The target was 2,4-dihydroxyhept-2-ene-1,7-dioic acid aldolase from Rhodospirillales.

Target sequence, possibly a single domain: MFTTKGSVKTEKAAKYLVQLCKHFAHKVEVDLGETQANVAFPMGPCIITADDDRLTFDGQSHKPEGIESMKGVIISHLDKFAWREVPLDYHWEDGETPD

Starting nanobody, numbered sequentially along the chain: EVQLVESGGGVVQPGGSLRLSCAASGFTLIFLNMYWYRQAAGIERELIAAIFDDMEAKYVDSVKGRFTISRDNSENTMYLQMNSLRAEDTGLYYCATRAVPRGTPGPFYWGQGTLVTVSS

Predicted structure:
């Protein structure tokens, strides 16, 4: 299983979590809680967490290409919703876990 | 690589107009979210307008109604039409984008800037 952990600093993380989830729920299954959401992307699941000062993304996929596609989907949508704060500084740490 | 080249800056009187261009080139012809920033002397670079891949545009309050952002995807070029220019619009104008939005998170690319001077 290929994995990634992403993060981006923002004081509006809770706002962006809701905006991302509302958008993605038109296409995929989304389980939105208070500070965390599970998003069932086609390439694999992603847990999105909003803290006071950042968003974090915990993604998984069976293929490394799925991880790269997931990053692209997240970045393209968050850059648009967070247009007043662009450029956002994304940090990604890729990994692998036993199946 | 993405390259951004701004043009169209110059000296103009208050109330005048200028049209800036940002020609984008790189490894691929892709539709990106694209941005205009400006920097006055002694001030941090500020975002003023954005245009997204779906052609939606956003503006900060200080330029709304006076500036219009647009793009021509067939020429991979973005424009900024600036009307009713004021002295406080003087500054170096940059276009910017995030390259390779798929895959590896790319850096934010900046052009070299084009100077706009509004003076009588």
């Amino acid at each position: 299983m290929f994995t990634t952990k992403g993060s981006v600093k923002t004081e509006k993380a809770a706002k962006y979590l809701v905006q991302l989830c509302k958008h993605f729920a038109h296409k995929v299954e989304v389980d939105l809680g208070e500070t965390q959401a599970n998003v069932a992307f086609p390439m694999g699941p992603c847990i999105i967490t909003a803290d006071d000062d950042r968003l974090t993304f915990d993604g998984q996929s069976h293929k490394p290409e799925g991880i790269e596609s997931m990053k692209g989907v997240i970045i393209s949508h968050l850059d648009k919703f967070a247009w007043r704060e662009v450029p956002l500084d994304y940090h990604w740490e890729d990994g692998e876990t036993p199946d | 690589e993405v390259q951004l080249v701004e043009s169209g800056g110059g000296v103009v009187q208050p109330g005048g107009s200028l049209r800036l261009s940002c020609a984008a080139s790189g490894f691929t012809l892709i539709f990106l979210n694209m941005y205009w920033y400006r920097q006055a002397a002694g001030i941090e670079r500020e975002l003023i307008a954005a245009i997204f891949d779906d052609m939606e545009a956003k503006y900060v309050d200080s330029v709304k109604g006076r500036f219009t952002i647009s793009r021509d995807n067939s020429e991979n070029t973005m424009y900024l039409q600036m009307n009713s220019l004021r002295a406080e619009d003087t500054g170096l104008y940059y276009c910017a984008t995030r390259a390779v939005p798929r895959g590896t998170p790319g850096p934010f690319y900046w052009g070299q800037g084009t100077l706009v001077t509004v003076s009588s």

Nothing was measured in a laboratory, so every structure and every effect is a computed prediction.

Trial 1 changed the binder's N to S at position 33, Y to F at position 35 and R to Y at position 98. The predicted effect on binding, judged against the starting design, was a large reduction. Binder R98, in CDR3, had formed a salt bridge with target D79 and a hydrogen bond to the target's L88 backbone. Tyrosine could not supply that charge, but the variant had no reliable placement to confirm a cause. The starting design remained the running best.

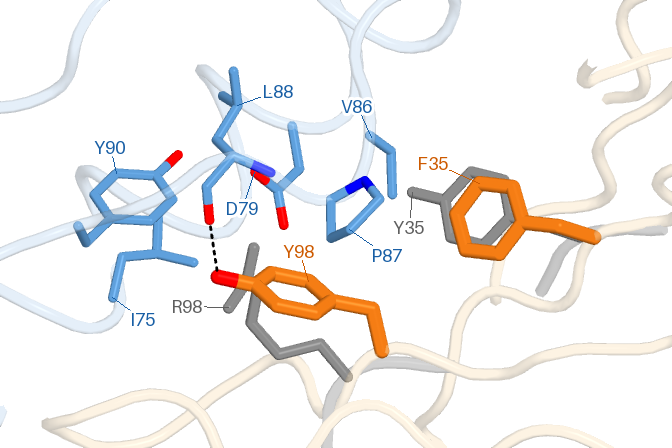
R to Y at position 98 and Y to F at position 35 near target D79, V86 and L88, with old side chains gray, new ones orange and target residues blue. Throughout, dashed lines are the polar contacts of just the one model drawn; the discussion ignores those that don't recur across predictions.

Carrying Y to L at position 59 and R to T at position 102, the binder of trial 2 was expected to attach less firmly. Before and after, these positions only grazed target W83 and E68, respectively, so the contacts did not explain the loss.

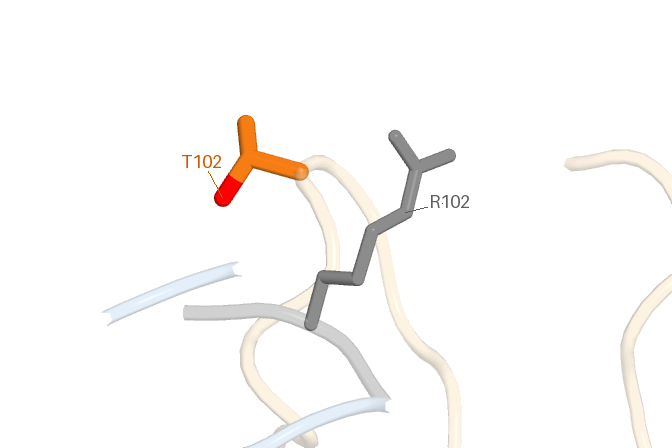
R to T at position 102, with the old binder laid onto the new pose and no target residue close enough to draw.

In trial 3, D to F at position 53 and P to F at position 107 probably improved binding, according to the prediction. Binder D53 had lacked a stable contact, whereas F53 lay against target S76, H77 and K80. Position 107 stayed out of contact. An aromatic ring covering the target helix was a plausible cause, though neither substitution was tested alone. Both entered the running best.

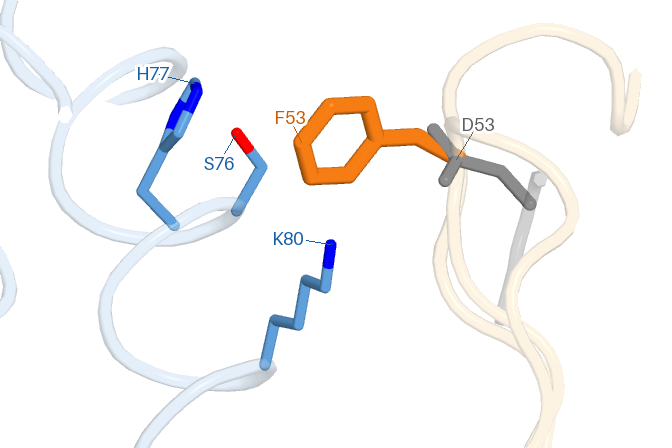
D to F at position 53 beside target S76, H77 and K80.

In the presence of K to M at position 58 and R to E at position 98, modelled binding in trial 4 appeared diminished. Binder M58 still rested on target W83. Binder E98, however, replaced the salt bridge to target D79 with a close pair of negative charges, which suggested repulsion.

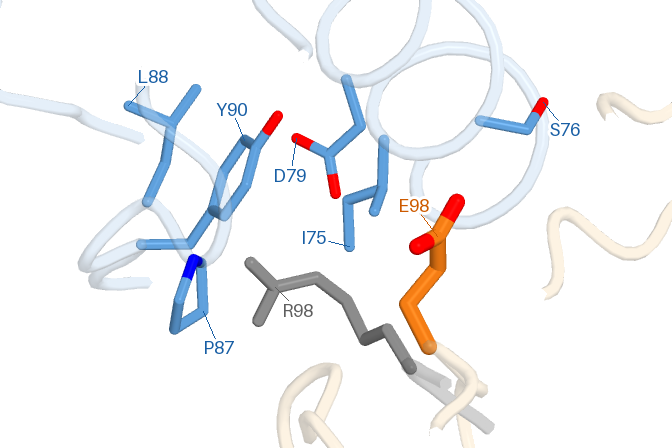
R to E at position 98 near target I75, D79, L88 and Y90.

Had trial 5's N to Q at position 33 and P to I at position 105 been adopted, the target would have been held more weakly, by prediction. Binder Q33 kept the hydrogen bond that N33 made to the target's S76 backbone. Position 105 lost only faint contacts with target Y90 and W92, leaving the decline largely unexplained.

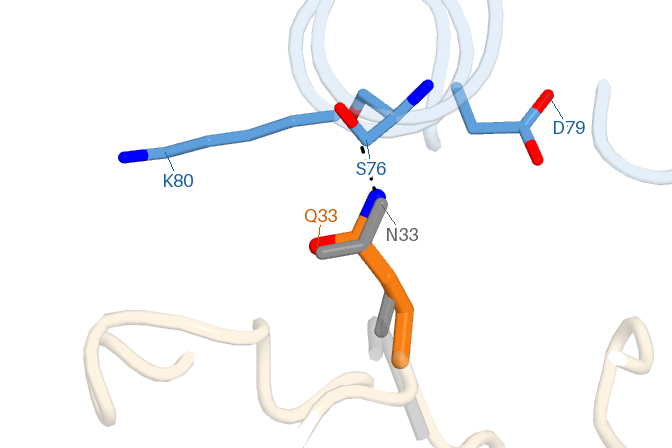
N to Q at position 33 beside target S76, D79 and K80.

Trial 6 combined R to T at position 98, A to Q at position 99 and R to P at position 102. The computed effect on binding was an improvement. Binder T98 gave up the salt bridge but hydrogen-bonded to target D79 and sat against target I75. Binder Q99 brushed that isoleucine, and position 102 remained out of contact. Elsewhere, binder P101 and P105 gained contacts with target E68 and K71, respectively, suggesting that CDR3 had settled differently. All three substitutions joined the running best.

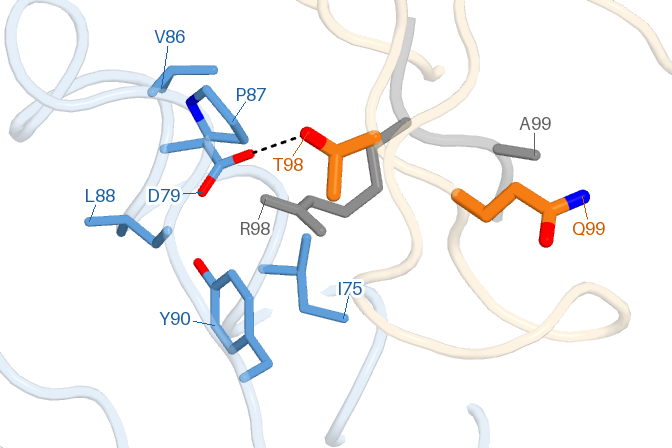
R to T at position 98 and A to Q at position 99 near target I75, D79 and L88.

Carrying P to I at position 101, P to G at position 105 and G to V at position 106, the trial 7 binder was predicted to attach less firmly. The prolines' contacts with target E68, K71 and W92 vanished, including a backbone hydrogen bond. Binder V106 reached target I75, but binder T98 lost its hold. Removing two rigid residues may have loosened the loop.

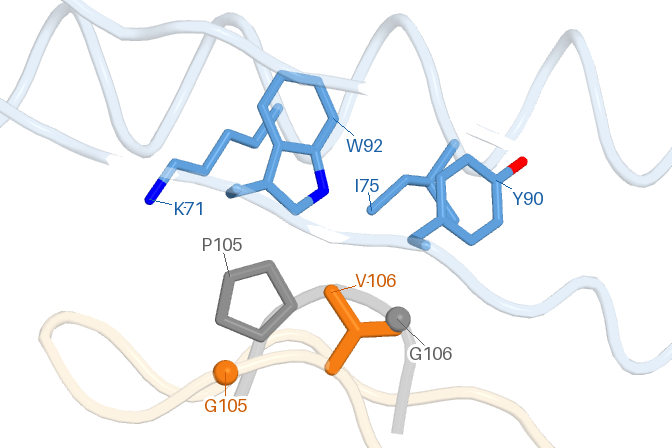
G to V at position 106 and P to G at position 105 near target K71, I75 and W92.

In trial 8, Y to F at position 35 and P to K at position 101 probably impaired binding, as modelled. Binder F35 preserved the ring contact with target V86. Binder K101 only skimmed target E68, forming no salt bridge to offset the proline's lost packing on target E68 and K71.

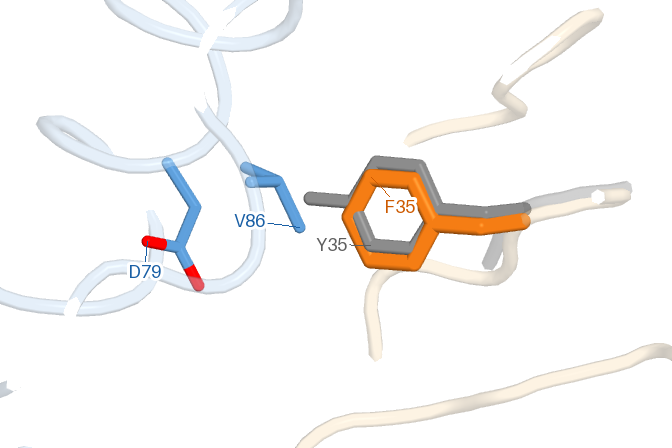
Y to F at position 35 beside target D79 and V86.

With T to R at position 98 and F to G at position 108, predicted binding in trial 9 appeared diminished. Binder R98 recovered its salt bridge to target D79, but glycine could not replace the ring that had covered target V86 and P87. The binder shifted, and its Y37 lost a hydrogen bond to the target's V86 backbone.

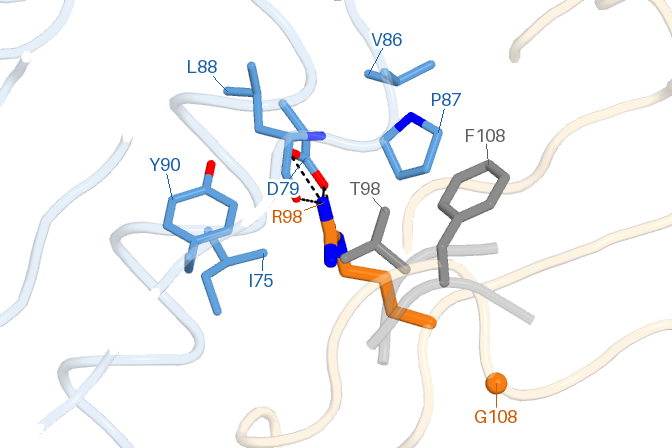
T to R at position 98 and F to G at position 108 near target D79, V86 and P87.

Had E to Y at position 56 and Y to L at position 59 been adopted from trial 10, the expected hold on the target would have been far weaker. Position 56 traded a salt bridge with target K80 for simple packing, and position 59 lost its light touch on target W83. Lost charge pairing may have mattered, although binder L59 had also featured in the decline of trial 2.

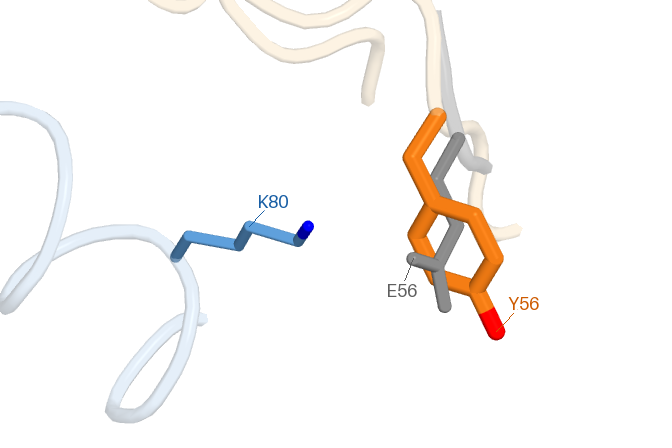
E to Y at position 56 beside target K80.

Trial 11 made K to G at position 58, P to I at position 101 and G to V at position 106. The predicted effect on binding was a large reduction. Binder G58 and I101 kept only slight contact with target W83 and E68, respectively. Binder V106 met target I75 and W92, but binder T98 again let go of target D79.

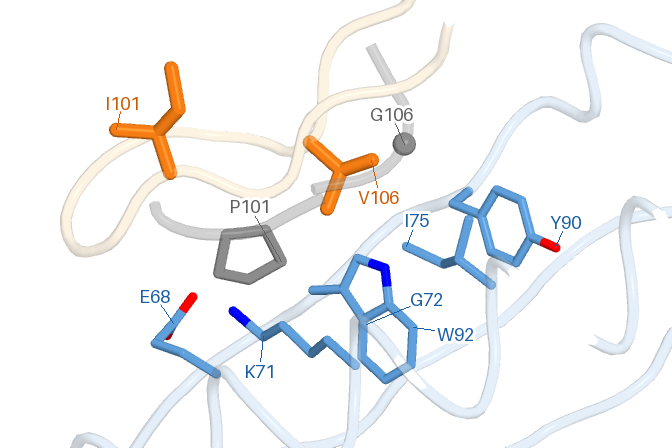
G to V at position 106 and P to I at position 101 near target E68, K71, I75 and W92.

Carrying F to P at position 52 and F to Y at position 53, the trial 12 binder was expected to attach far less firmly. The two CDR2 rings had covered target S76, H77, K80 and W83. No dependable complex emerged; proline removed one aromatic ring and might have distorted the backbone, but tyrosine's share was unknown.

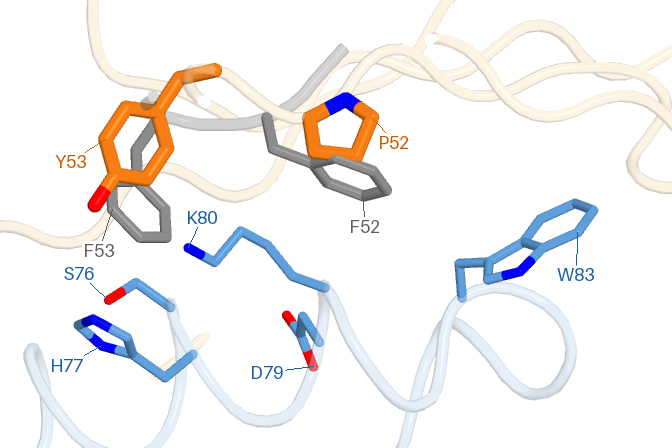
F to P at position 52 and F to Y at position 53 near target S76, H77, K80 and W83.

In trial 13, K to M at position 58 and G to M at position 106 were predicted to impair binding severely. Position 58 retained contact with target W83, and binder M106 lay on target I75 and Y90. Binder T98 and V100 both lost packing against the target helix, however, as though the added bulk had displaced them.

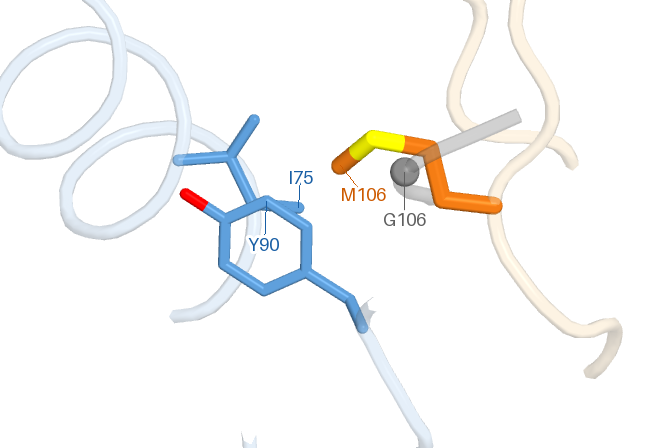
G to M at position 106 beside target I75 and Y90.

In the presence of L to I at position 29 and T to S at position 98, computed binding in trial 14 appeared essentially unaffected. Position 29 stayed off the interface. Binder S98 only brushed target I75 and D79, while binder Q99 took over from binder V100 on target G72 and I75. The threonine's hydrogen bond therefore seemed dispensable. Neither substitution was kept.

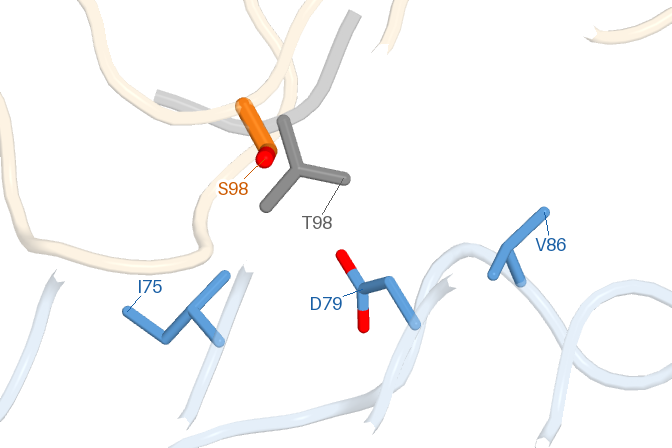
T to S at position 98 near target I75, D79 and V86.

Had trial 15's F to L at position 53 and K to W at position 58 been adopted, the predicted hold would have been much weaker. Binder F53 had covered target S76 and H77, and binder K58 had leaned on target W83. A lost ring or crowding by tryptophan was conceivable, but the variant could not be placed with confidence.

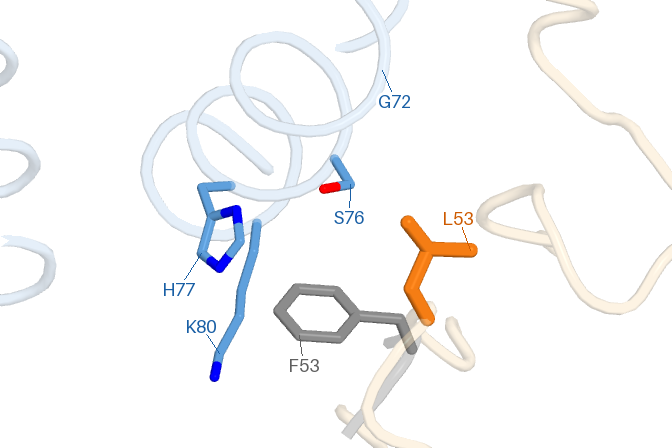
F to L at position 53 near target S76, H77 and K80.

Trial 16 introduced N to Y at position 33, F to A at position 52 and D to Y at position 54. The modelled effect on binding was a large reduction. The original residues had supplied, in order, a hydrogen bond to target S76, packing on target K80 and W83, and a salt bridge to that lysine. Without a trustworthy new pose, the cause stayed unresolved.

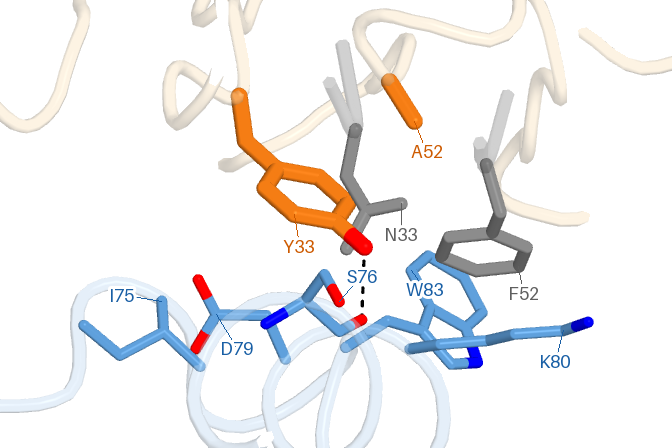
N to Y at position 33 and F to A at position 52 near target S76, K80 and W83.

Carrying F to D at position 52 and P to D at position 105, the trial 17 binder was predicted to attach far less firmly. The replaced rings had rested on target W83 and W92, respectively. Carboxylates presumably suited those aromatic surfaces poorly, though the new arrangement was too uncertain to tell.

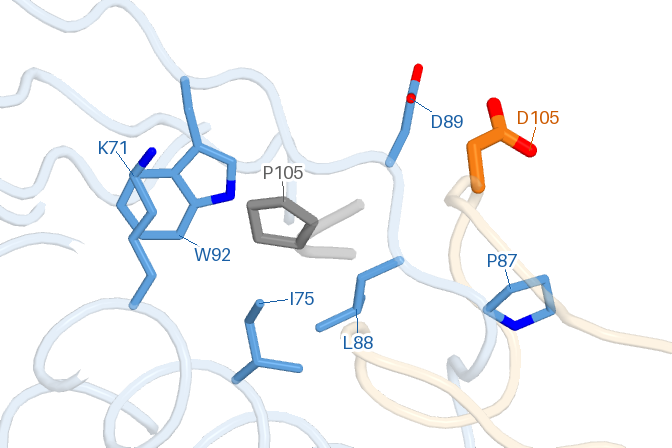
P to D at position 105 near target K71, I75 and W92, with the variant laid onto the earlier design's pose.

In trial 18, Y to F at position 35 and G to R at position 106 probably impaired binding greatly, as computed. Binder F35 stayed on target V86, and binder R106 gained a salt bridge to target E68 and a hydrogen bond to its backbone. Yet binder T98, V100 and P101 each lost a packing contact, which the new bonds apparently did not repay.

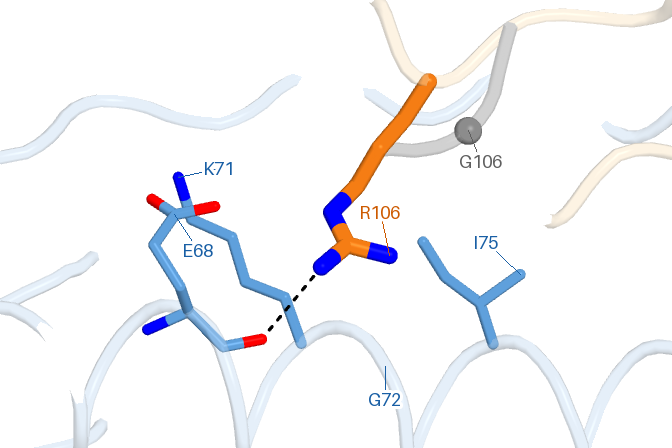
G to R at position 106 near target E68 and I75, with the old binder laid onto the new pose.

Had T to R at position 98, P to I at position 101 and G to V at position 106 been adopted from trial 19, the expected hold would have been far weaker. Binder R98 regained its salt bridge to target D79, and binder V106 met target I75 and W92. Binder positions 100, 101 and 105 meanwhile lost packing along the target helix, again suggesting a poorly seated loop.

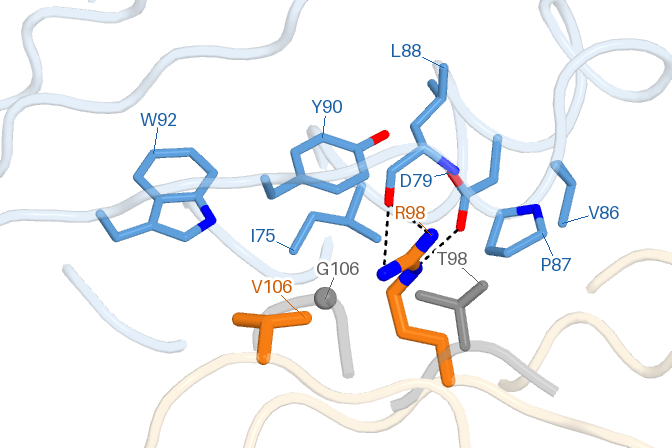
T to R at position 98 and G to V at position 106 near target I75, D79, L88 and W92.

The overall best was the design from trial 6, predicted to bind far better than the start and with a confidently modelled interface. It carried D to F at position 53, R to T at position 98, A to Q at position 99, R to P at position 102 and P to F at position 107.

Final sequence: EVQLVESGGGVVQPGGSLRLSCAASGFTLIFLNMYWYRQAAGIERELIAAIFFDMEAKYVDSVKGRFTISRDNSENTMYLQMNSLRAEDTGLYYCATTQVPPGTPGFFYWGQGTLVTVSS

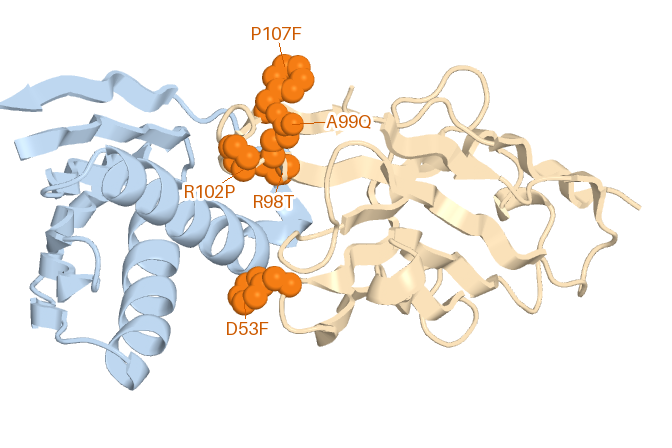
The whole final complex, with the target pale blue, the binder pale orange and side chains that differ from the start as orange spheres.

The predictions favored phenylalanines at binder positions 52 and 53 over target S76, H77, K80 and W83, with acidic residues at binder positions 54 and 56 pairing with the lysine. Binder L47, K58 and V60 offered aliphatic surface to target W83, and binder N33 hydrogen-bonded to the target's S76 backbone. The binder's aromatic Y35, Y37 and F108 held the target loop at V86 and P87.

In CDR3, they favored a small hydroxyl-bearing residue at position 98 near target D79, compact nonpolar V100, P101 and P105 along the target helix from E68 to I75, and glycine at position 106. They disfavored designs that removed those prolines or the interface phenylalanines, put an acid beside target D79, gave up a salt bridge to target K80, or enlarged binder position 106, even when new contacts formed. Because every trial combined substitutions, each preference for a single position remained an inference.